A binder for this site on peptidyl-tRNA hydrolase had to handle two kinds of chemistry at once. A helix and a neighboring strand presented methionine, tyrosine and leucine side chains, with charged glutamate, lysine and arginine close beside them. Covering nonpolar surface generally helps two proteins associate, but stripping water from a charge is costly unless a polar partner takes its place.

Target sequence: MNTKQVIVMRTDTDPPMRKGKMIAQGAHASIAFLARQAGKGRLDLTPAQAHWMKSSFAKICLRVDSESDLMALYGQAKAAGLEVHLITDSGKTEFKEPTRTCLAIGPDEVAKIDAITGHLKLL

Starting binder, a nanobody (VHH) of 117 residues: QLQLVESGGGLVQAGGSLRLSCTASGSTEGQGWFRQGPGKEREFVAYIFVSDDSLYYADSVKGRFTISRDNAKNTLYLQMNSLKSEDTAVYYCAADYRPDGENSDVWGKGTRVTVSS

Co-folded model of the target and the binder:
């Protein structure tokens, strides 16, 4: 069993995200599947999530050049029943309005994630 | 806990129109339409975020389909115009529903749309 998490980052925002901003947005996306459980007082992990946590802990960063492409991936991941978390920056600092910046898919089996993201270029 | 009930599916001729409805039993954070054609994987069709009413469409339906909500009725709609044979599928309503610490995805049972040529 091989597992990974994919982070898909927009590279077309206006203004463009600086490296530190991209890292912060990606970190938000990566931890979201755990953070959504914070109110429970425990973590309930799927077998693939537990395997990822104990093994490679692999995170692959990919890019898209439009909000439309980001949202298509979000919809495809949901249609496939995969853990997916879309990040919206509130727009209080660098952006003039709330901006969808990135998403994370998984952690899950590599084959399931590749079916959706395998054609995308590395960030 | 949250229930989604789709309706409005049926048989329609190519070039025709059909309107799907999805009634939710409670509040949601976002809702969308998905479909599964014969022998195909389930695919995204359209989505609406309740917080800001942002709308998103798959390229294959853009300009032909319109997603909308009636908040008073807790009902999501999909207006399908200029239907093609490749639109034949079971259409599913799905919602983002977040009771704290639970899985957020809820799906309806689906409504069948058949487009004849």
């Amino acid at each position: 069993m091989n597992t990974k998490q994919v982070i898909v980052m927009r590279t077309d925002t206006d203004p463009p995200m600086r490296k530190g901003k991209m890292i912060a947005q990606g970190a938000h996306a990566s931890i979201a599947f755990l953070a959504r459980q914070a109110g429970k007082g425990r973590l309930d992990l799927t077998p693939a999530q537990a395997h990822w946590m104990k093994s490679s802990f692999a995170k692959i960063c990919l890019r898209v050049d439009s909000e439309s492409d980001l949202m298509a991936l979000y919809g495809q991941a949901k249609a496939a029943g995969l853990e997916v978390h879309l990040i919206t920056d509130s727009g209080k600092t660098e952006f003039k309005e709330p901006t969808r910046t990135c998403l994370a898919i998984g952690p899950d089996e590599v084959a399931k994630i590749d079916a959706i993201t395998g054609h995308l270029k590395l960030l | 806990q949250l229930q989604l009930v789709e309706s409005g599916g049926g048989l329609v001729q190519a070039g025709g129109s059909l309107r799907l409805s999805c009634t939710a039993s409670g509040s949601t954070e976002g809702q969308g339409w998905f479909r599964q054609g014969p022998g195909k994987e389930r695919e995204f069709v359209a989505y609406i975020f309740v917080s800001d009413d942002s709308l998103y469409y798959a390229d294959s339906v853009k300009g032909r389909f319109t997603i909308s909500r009636d908040n008073a009725k807790n009902t999501l709609y999909l207006q399908m115009n200029s239907l093609k044979s490749e639109d034949t599928a079971v259409y599913y309503c799905a919602a983002d529903y977040r009771p704290d610490g639970e899985n957020s995805d809820v799906w309806g049972k689906g409504t069948r749309v058949t487009v004849s040529s």

All structures and binding effects described here were computed, not measured. Residues are numbered sequentially along each chain rather than by an antibody scheme.

In the starting model, the binder's framework residues F34, R42 and F44 covered the target helix around G75 and A79. Binder Y47 and F49 lay over the patch formed by target M71, Y74 and L86. In and beside the second binding loop (CDR2), D52, S54 and Y56 met target R100, while D96 and D105 of the third loop (CDR3) paired with target K78. Each variant made one change to the current lead, the best design up to that point, and was compared with it.

## Variant 1: N103→Y

The change N103→Y in CDR3 improved predicted binding. Asparagine had only grazed target R36. Tyrosine rested against that arginine, formed a backbone-to-backbone hydrogen bond with it, and also hydrogen-bonded to target K78. A broad ring tipped with a hydroxyl probably suited these long side chains, which have hydrocarbon stems and polar ends. This variant became the current lead.

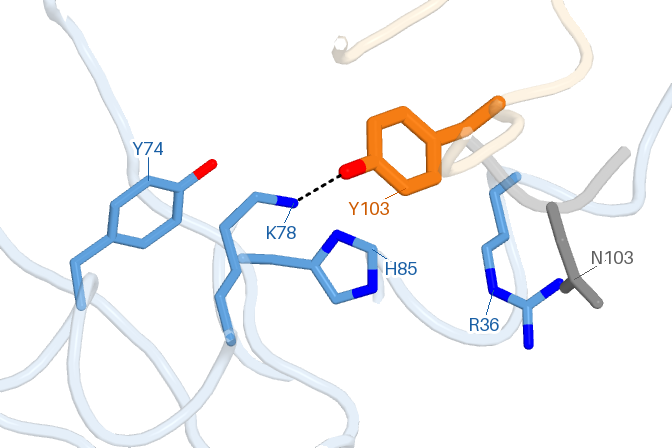
N103→Y near target R36, Y74, K78 and H85, with the old binder laid onto the new pose, the old side chain gray, the new one orange and target residues blue. Only one of the repeated predictions is pictured each time, with dashes for its possible hydrogen bonds; the text follows the consensus of the predictions, so the two can differ.

## Variant 2: D105→N

With D105→N, also in CDR3, predicted binding was essentially unchanged. The aspartate's salt bridge to target K78 gave way to a faint contact from the neutral amide. Meanwhile, binder E102 settled against target R36 and Q37, which may have offset the loss. The current lead kept D105.

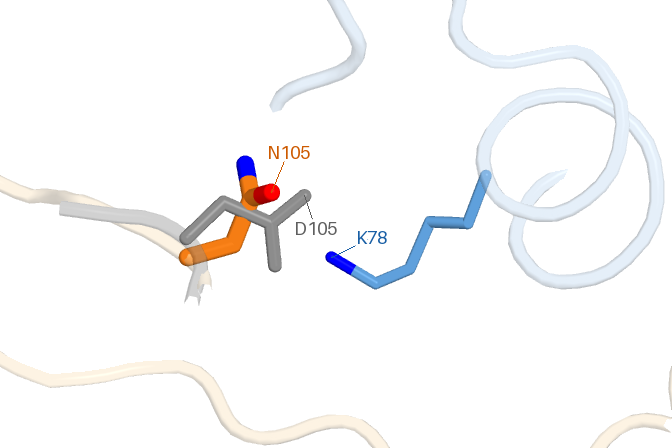
The binder's D105→N change beside target K78.

## Variant 3: Y56→N

Just past CDR2, Y56→N was computed to be strongly unfavorable. The tyrosine had hydrogen-bonded to target E67 and R100 while lying against M71, serving both polar and nonpolar parts of the site. The variant could not be placed reliably on the target. Asparagine can form hydrogen bonds, but it was probably too small to do both jobs.

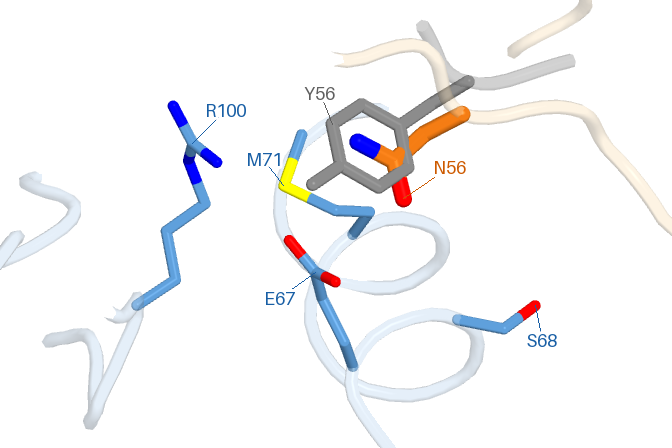
Y56→N with target E67, S68, M71 and R100.

## Variant 4: S54→Y

The CDR2 variant S54→Y underperformed the current lead in silico. Serine had made a hydrogen bond to target R100, and no dependable bound arrangement emerged with tyrosine. Both residues carry a hydroxyl, but tyrosine holds it much farther from the backbone, perhaps too far to meet the same partner.

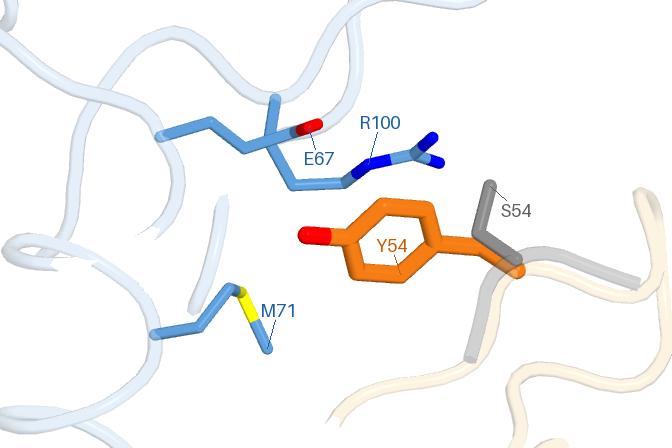
S54→Y shown with target E67, M71 and R100.

## Variant 5: Y56→K

Predicted binding was greatly reduced by Y56→K, at the edge of CDR2. Lysine might in principle have paired with target E67, but the modelled complex was too uncertain to show this. Likely costs were the loss of the ring against target M71 and a new positive charge near target R100.

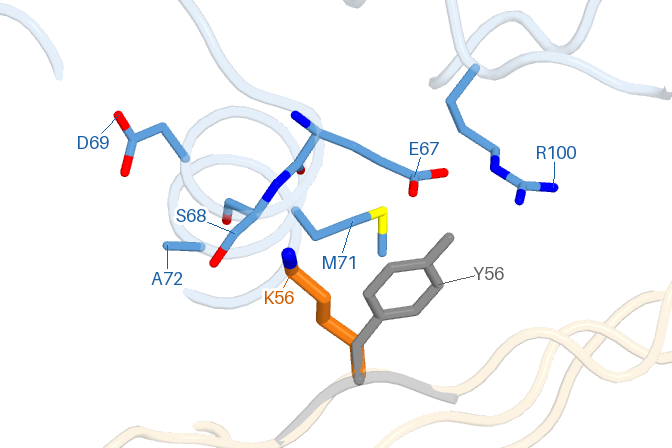
The Y56→K variant laid onto the earlier design's pose, near target residues including E67, M71 and R100.

## Variant 6: S54→W

Placing tryptophan in CDR2, S54→W, was computed to be highly unfavorable. It removed the hydroxyl available to target R100 and left the binding geometry unresolved. Tryptophan is larger than tyrosine and fared worse, which suggested that this position had little room to spare.

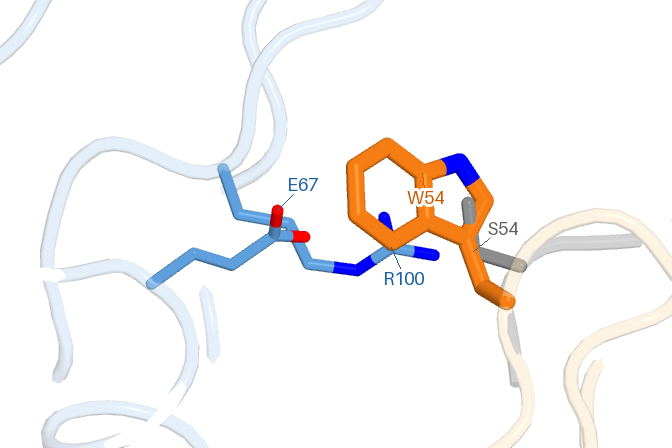
S54→W alongside target E67 and R100.

## Variant 7: D96→E

At the start of CDR3, D96→E reduced predicted binding. Glutamate kept both the hydrogen bond to target Y74 and the salt bridge to K78, and it added packing against that lysine. Binder F34 and R42 also regained contact with target G75 and A79, respectively. These contacts did not explain the result, although the longer, more flexible side chain may have been costlier to hold in place.

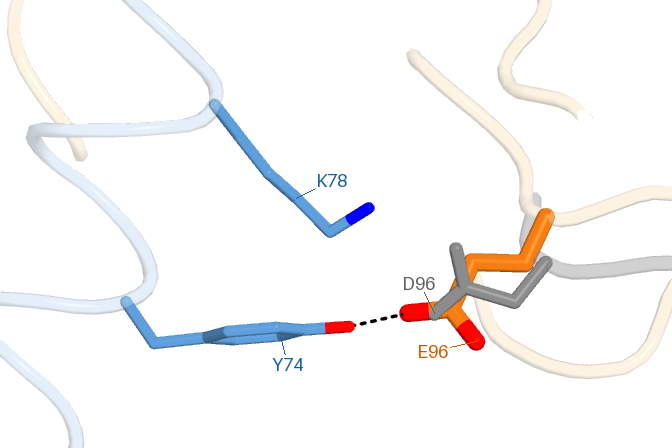
D96→E with target Y74 and K78.

## Variant 8: D96→R

The charge reversal D96→R underperformed by a wide margin in silico. Aspartate had engaged target Y74 and K78, whereas the arginine variant had no trustworthy placement. A bulky cation in the spot that had faced K78 would be expected to turn attraction into repulsion, and possibly to crowd its neighbors.

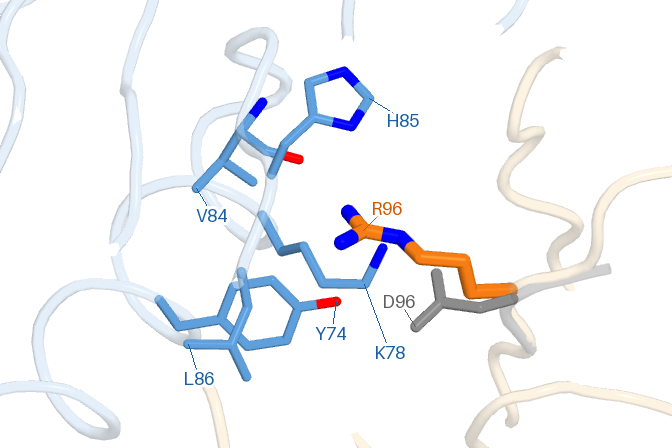
The D96→R variant laid onto the earlier design's pose, with target Y74, K78, V84, H85 and L86.

## Variant 9: D52→Q

In CDR2, D52→Q was computed to be unfavorable. The aspartate had formed a salt bridge with target R100, and the glutamine's contacts could not be assigned with confidence. A carboxylate complements arginine in both charge and hydrogen bonding, so a longer, neutral amide was plausibly a poorer partner.

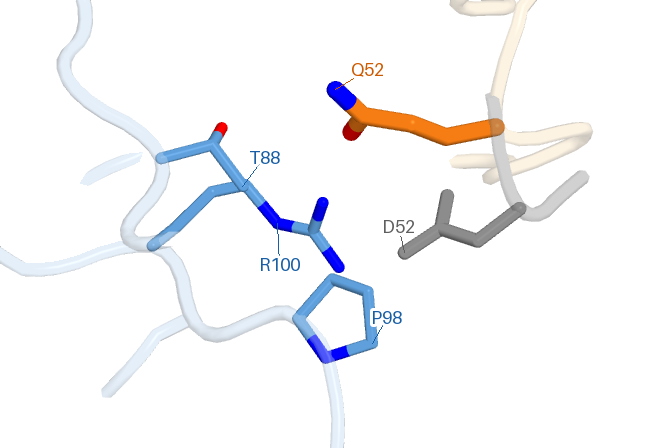
D52→Q near target T88, P98 and R100.

## Variant 10: D53→G

One position along, D53→G outperformed the current lead in silico. Neither residue made a lasting contact with the target, so the interface offered no direct explanation. Glycine can adopt backbone angles that are difficult for other residues, and it may have eased the turn between binder D52 and S54. The change was carried forward with Y103.

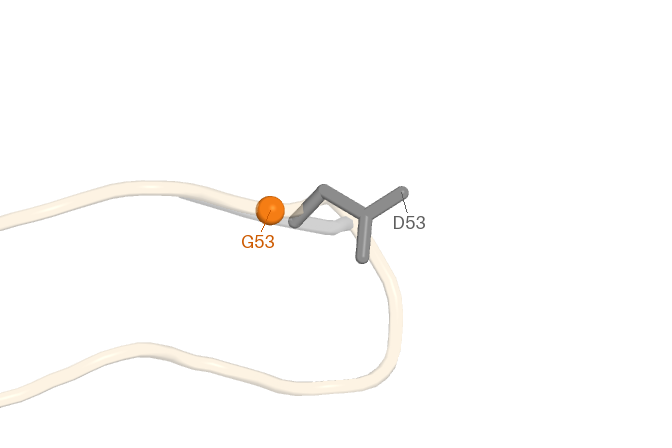
D53→G, with no target residue close enough to be drawn.

## Variant 11: D96→M

Predicted binding was reduced when D96→M put a nonpolar side chain in CDR3. Methionine lost the salt bridge to target K78 and only brushed Y74, and binder Y103 no longer rested on target R36. Taken with the glutamate and arginine results, this suggested that position 96 depended on both a negative charge and a short reach.

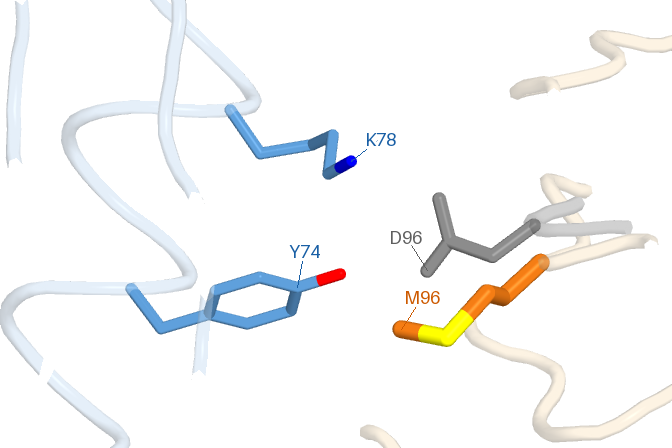
D96→M beside target Y74 and K78.

## Variant 12: F49→N

The change F49→N, at the beginning of CDR2, sharply reduced predicted binding. In the current lead, phenylalanine lay against target M71, L86 and R100. With asparagine, the model gave no clear docking arrangement. A small polar amide was presumably unable to replace the ring as a cover for this largely nonpolar patch.

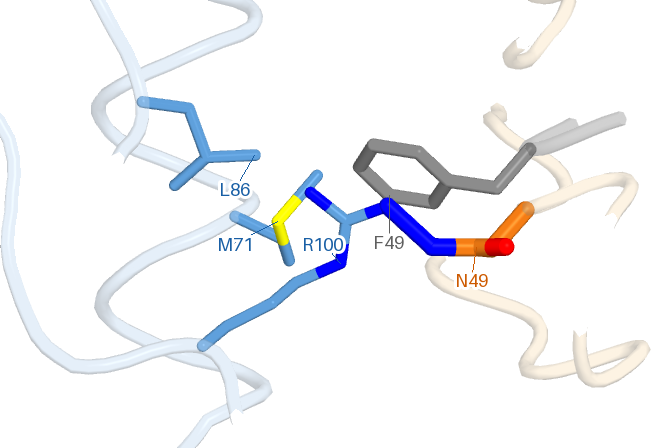
F49→N with target M71, L86 and R100.

## Variant 13: L55→T

At the end of CDR2, L55→T was computed to be favorable. Neither leucine nor threonine touched the target consistently, leaving the reason uncertain. Threonine exposes less nonpolar surface and suits β-strands, so it may have steadied the segment bearing binder S54 and Y56. T55 joined G53 and Y103 in the current lead.

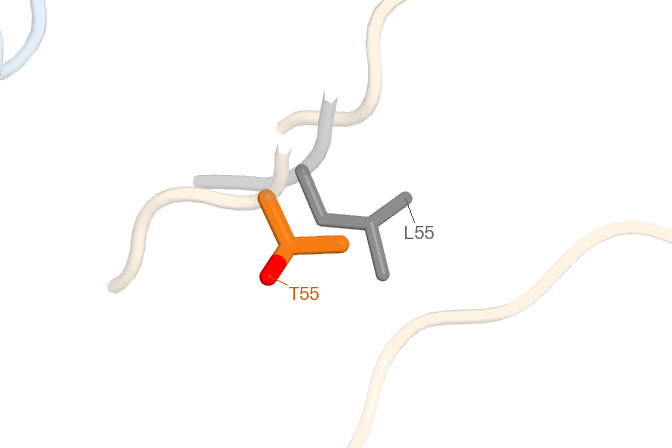
L55→T on the binder, with no target residue within drawing range.

## Variant 14: S104→Q

Predicted binding improved with S104→Q in CDR3. This position lay between binder Y103 and D105, but it had no persistent target contact before or after the change. An indirect effect on the loop's shape was possible, though the contacts did not establish one. Q104 was retained in the current lead.

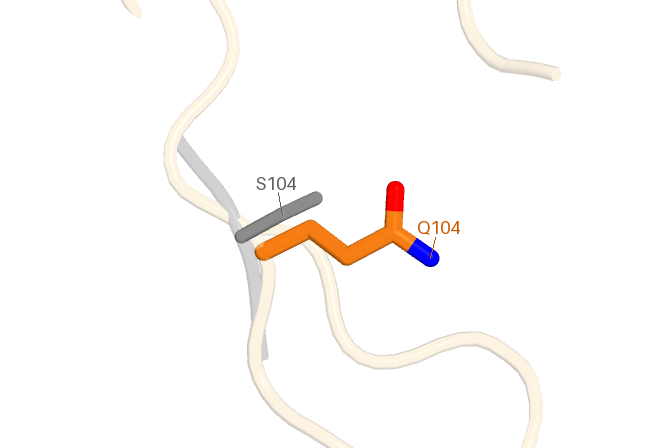
S104→Q, with no target residue near enough to appear.

## Variant 15: Y56→R

Beside CDR2, Y56→R underperformed severely in silico. Tyrosine in the current lead hydrogen-bonded to target E67 and R100 and fitted against E67, S68 and M71. The arginine variant yielded no reliable complex. Since neutral asparagine had also fared very poorly, positive charge alone could not account for the pattern, and the loss of the hydroxyl-bearing ring was the likelier common cause.

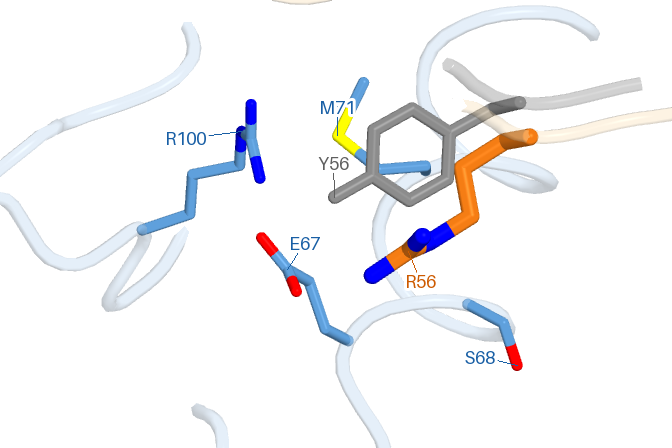
Y56→R among target E67, S68, M71 and R100.

## Variant 16: D105→A

Shortening a CDR3 side chain through D105→A was computed to be very unfavorable. The salt bridge to target K78 dwindled to a marginal contact. Asparagine had lost the same bridge without a predicted penalty, so that loss was an incomplete explanation. The position may have needed a polar group of about aspartate's size, and alanine brought none of the extra contacts from binder E102 seen with asparagine. The two changes were also made on different leads, which limited the comparison.

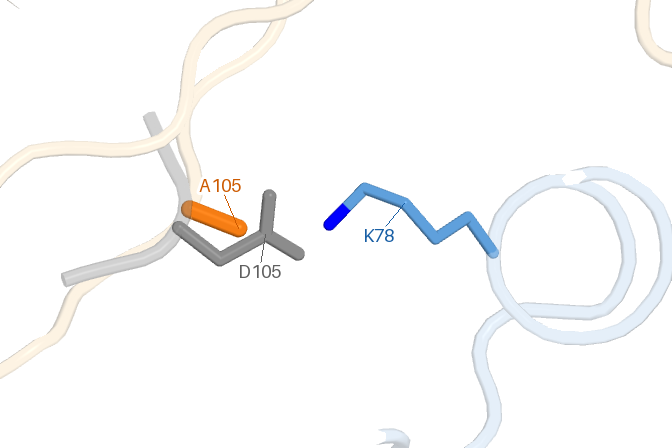
D105→A next to target K78.

## Variant 17: Y47→Q

In the framework strand preceding CDR2, Y47→Q greatly reduced predicted binding. The tyrosine had leaned on target M71 and Y74, while the glutamine variant's position on the target remained uncertain. Aromatic rings pack well against methionine and other rings, and a flexible amide probably could not supply an equivalent surface.

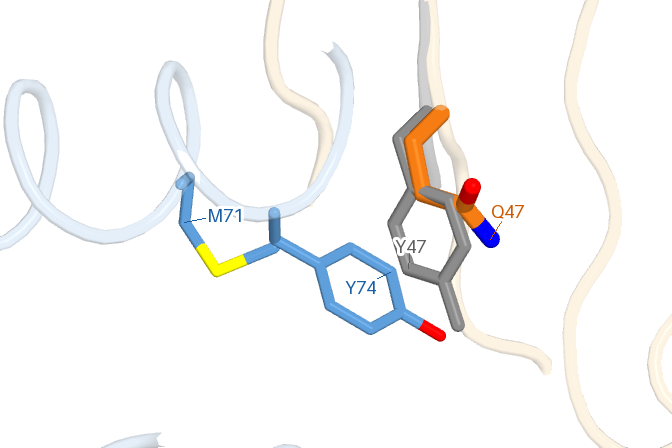
Y47→Q with target M71 and Y74.

## The final design and what the predictions favored

The best design was variant 14, carrying D53→G/L55→T/N103→Y/S104→Q. It far outperformed the starting nanobody in silico, and its interface was predicted with confidence.

Final sequence: QLQLVESGGGLVQAGGSLRLSCTASGSTEGQGWFRQGPGKEREFVAYIFVSDGSTYYADSVKGRFTISRDNAKNTLYLQMNSLKSEDTAVYYCAADYRPDGEYQDVWGKGTRVTVSS

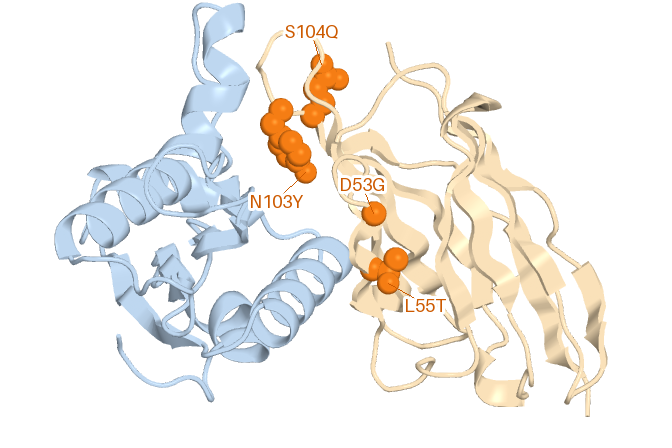
The whole final complex, with the target pale blue, the binder pale orange and side chains that differ from the start as orange spheres.

Of the retained changes, only Y103 contacted the target steadily. In the final model it lay against target R36 and H85 and hydrogen-bonded to K78. Nearby, binder E102 met target R36 and the backbone of G39, while binder F34, R42 and F44 still covered the helix around G75 and A79. Those four binder positions were never varied, so their preferences remained unknown.

The predictions favored aromatic side chains at binder positions 47, 49 and 56, gathered around target M71, with the tyrosine at 56 also linking target E67 and R100. They favored short polar partners for the target's positive charges: aspartate at binder 52 and serine at 54 for R100, and aspartate at 96 for K78. Position 105 accepted aspartate or, in the one lead tested, asparagine. Tyrosine was preferred at 103, as were glycine at 53, threonine at 55 and glutamine at 104, the last three probably for indirect reasons. The changes to avoid, by these predictions, were trading the interface rings for amides or cations, adding bulk at 54, replacing the acid at 52 with a longer amide, trimming 105 to alanine, and altering the length or charge of the aspartate at 96.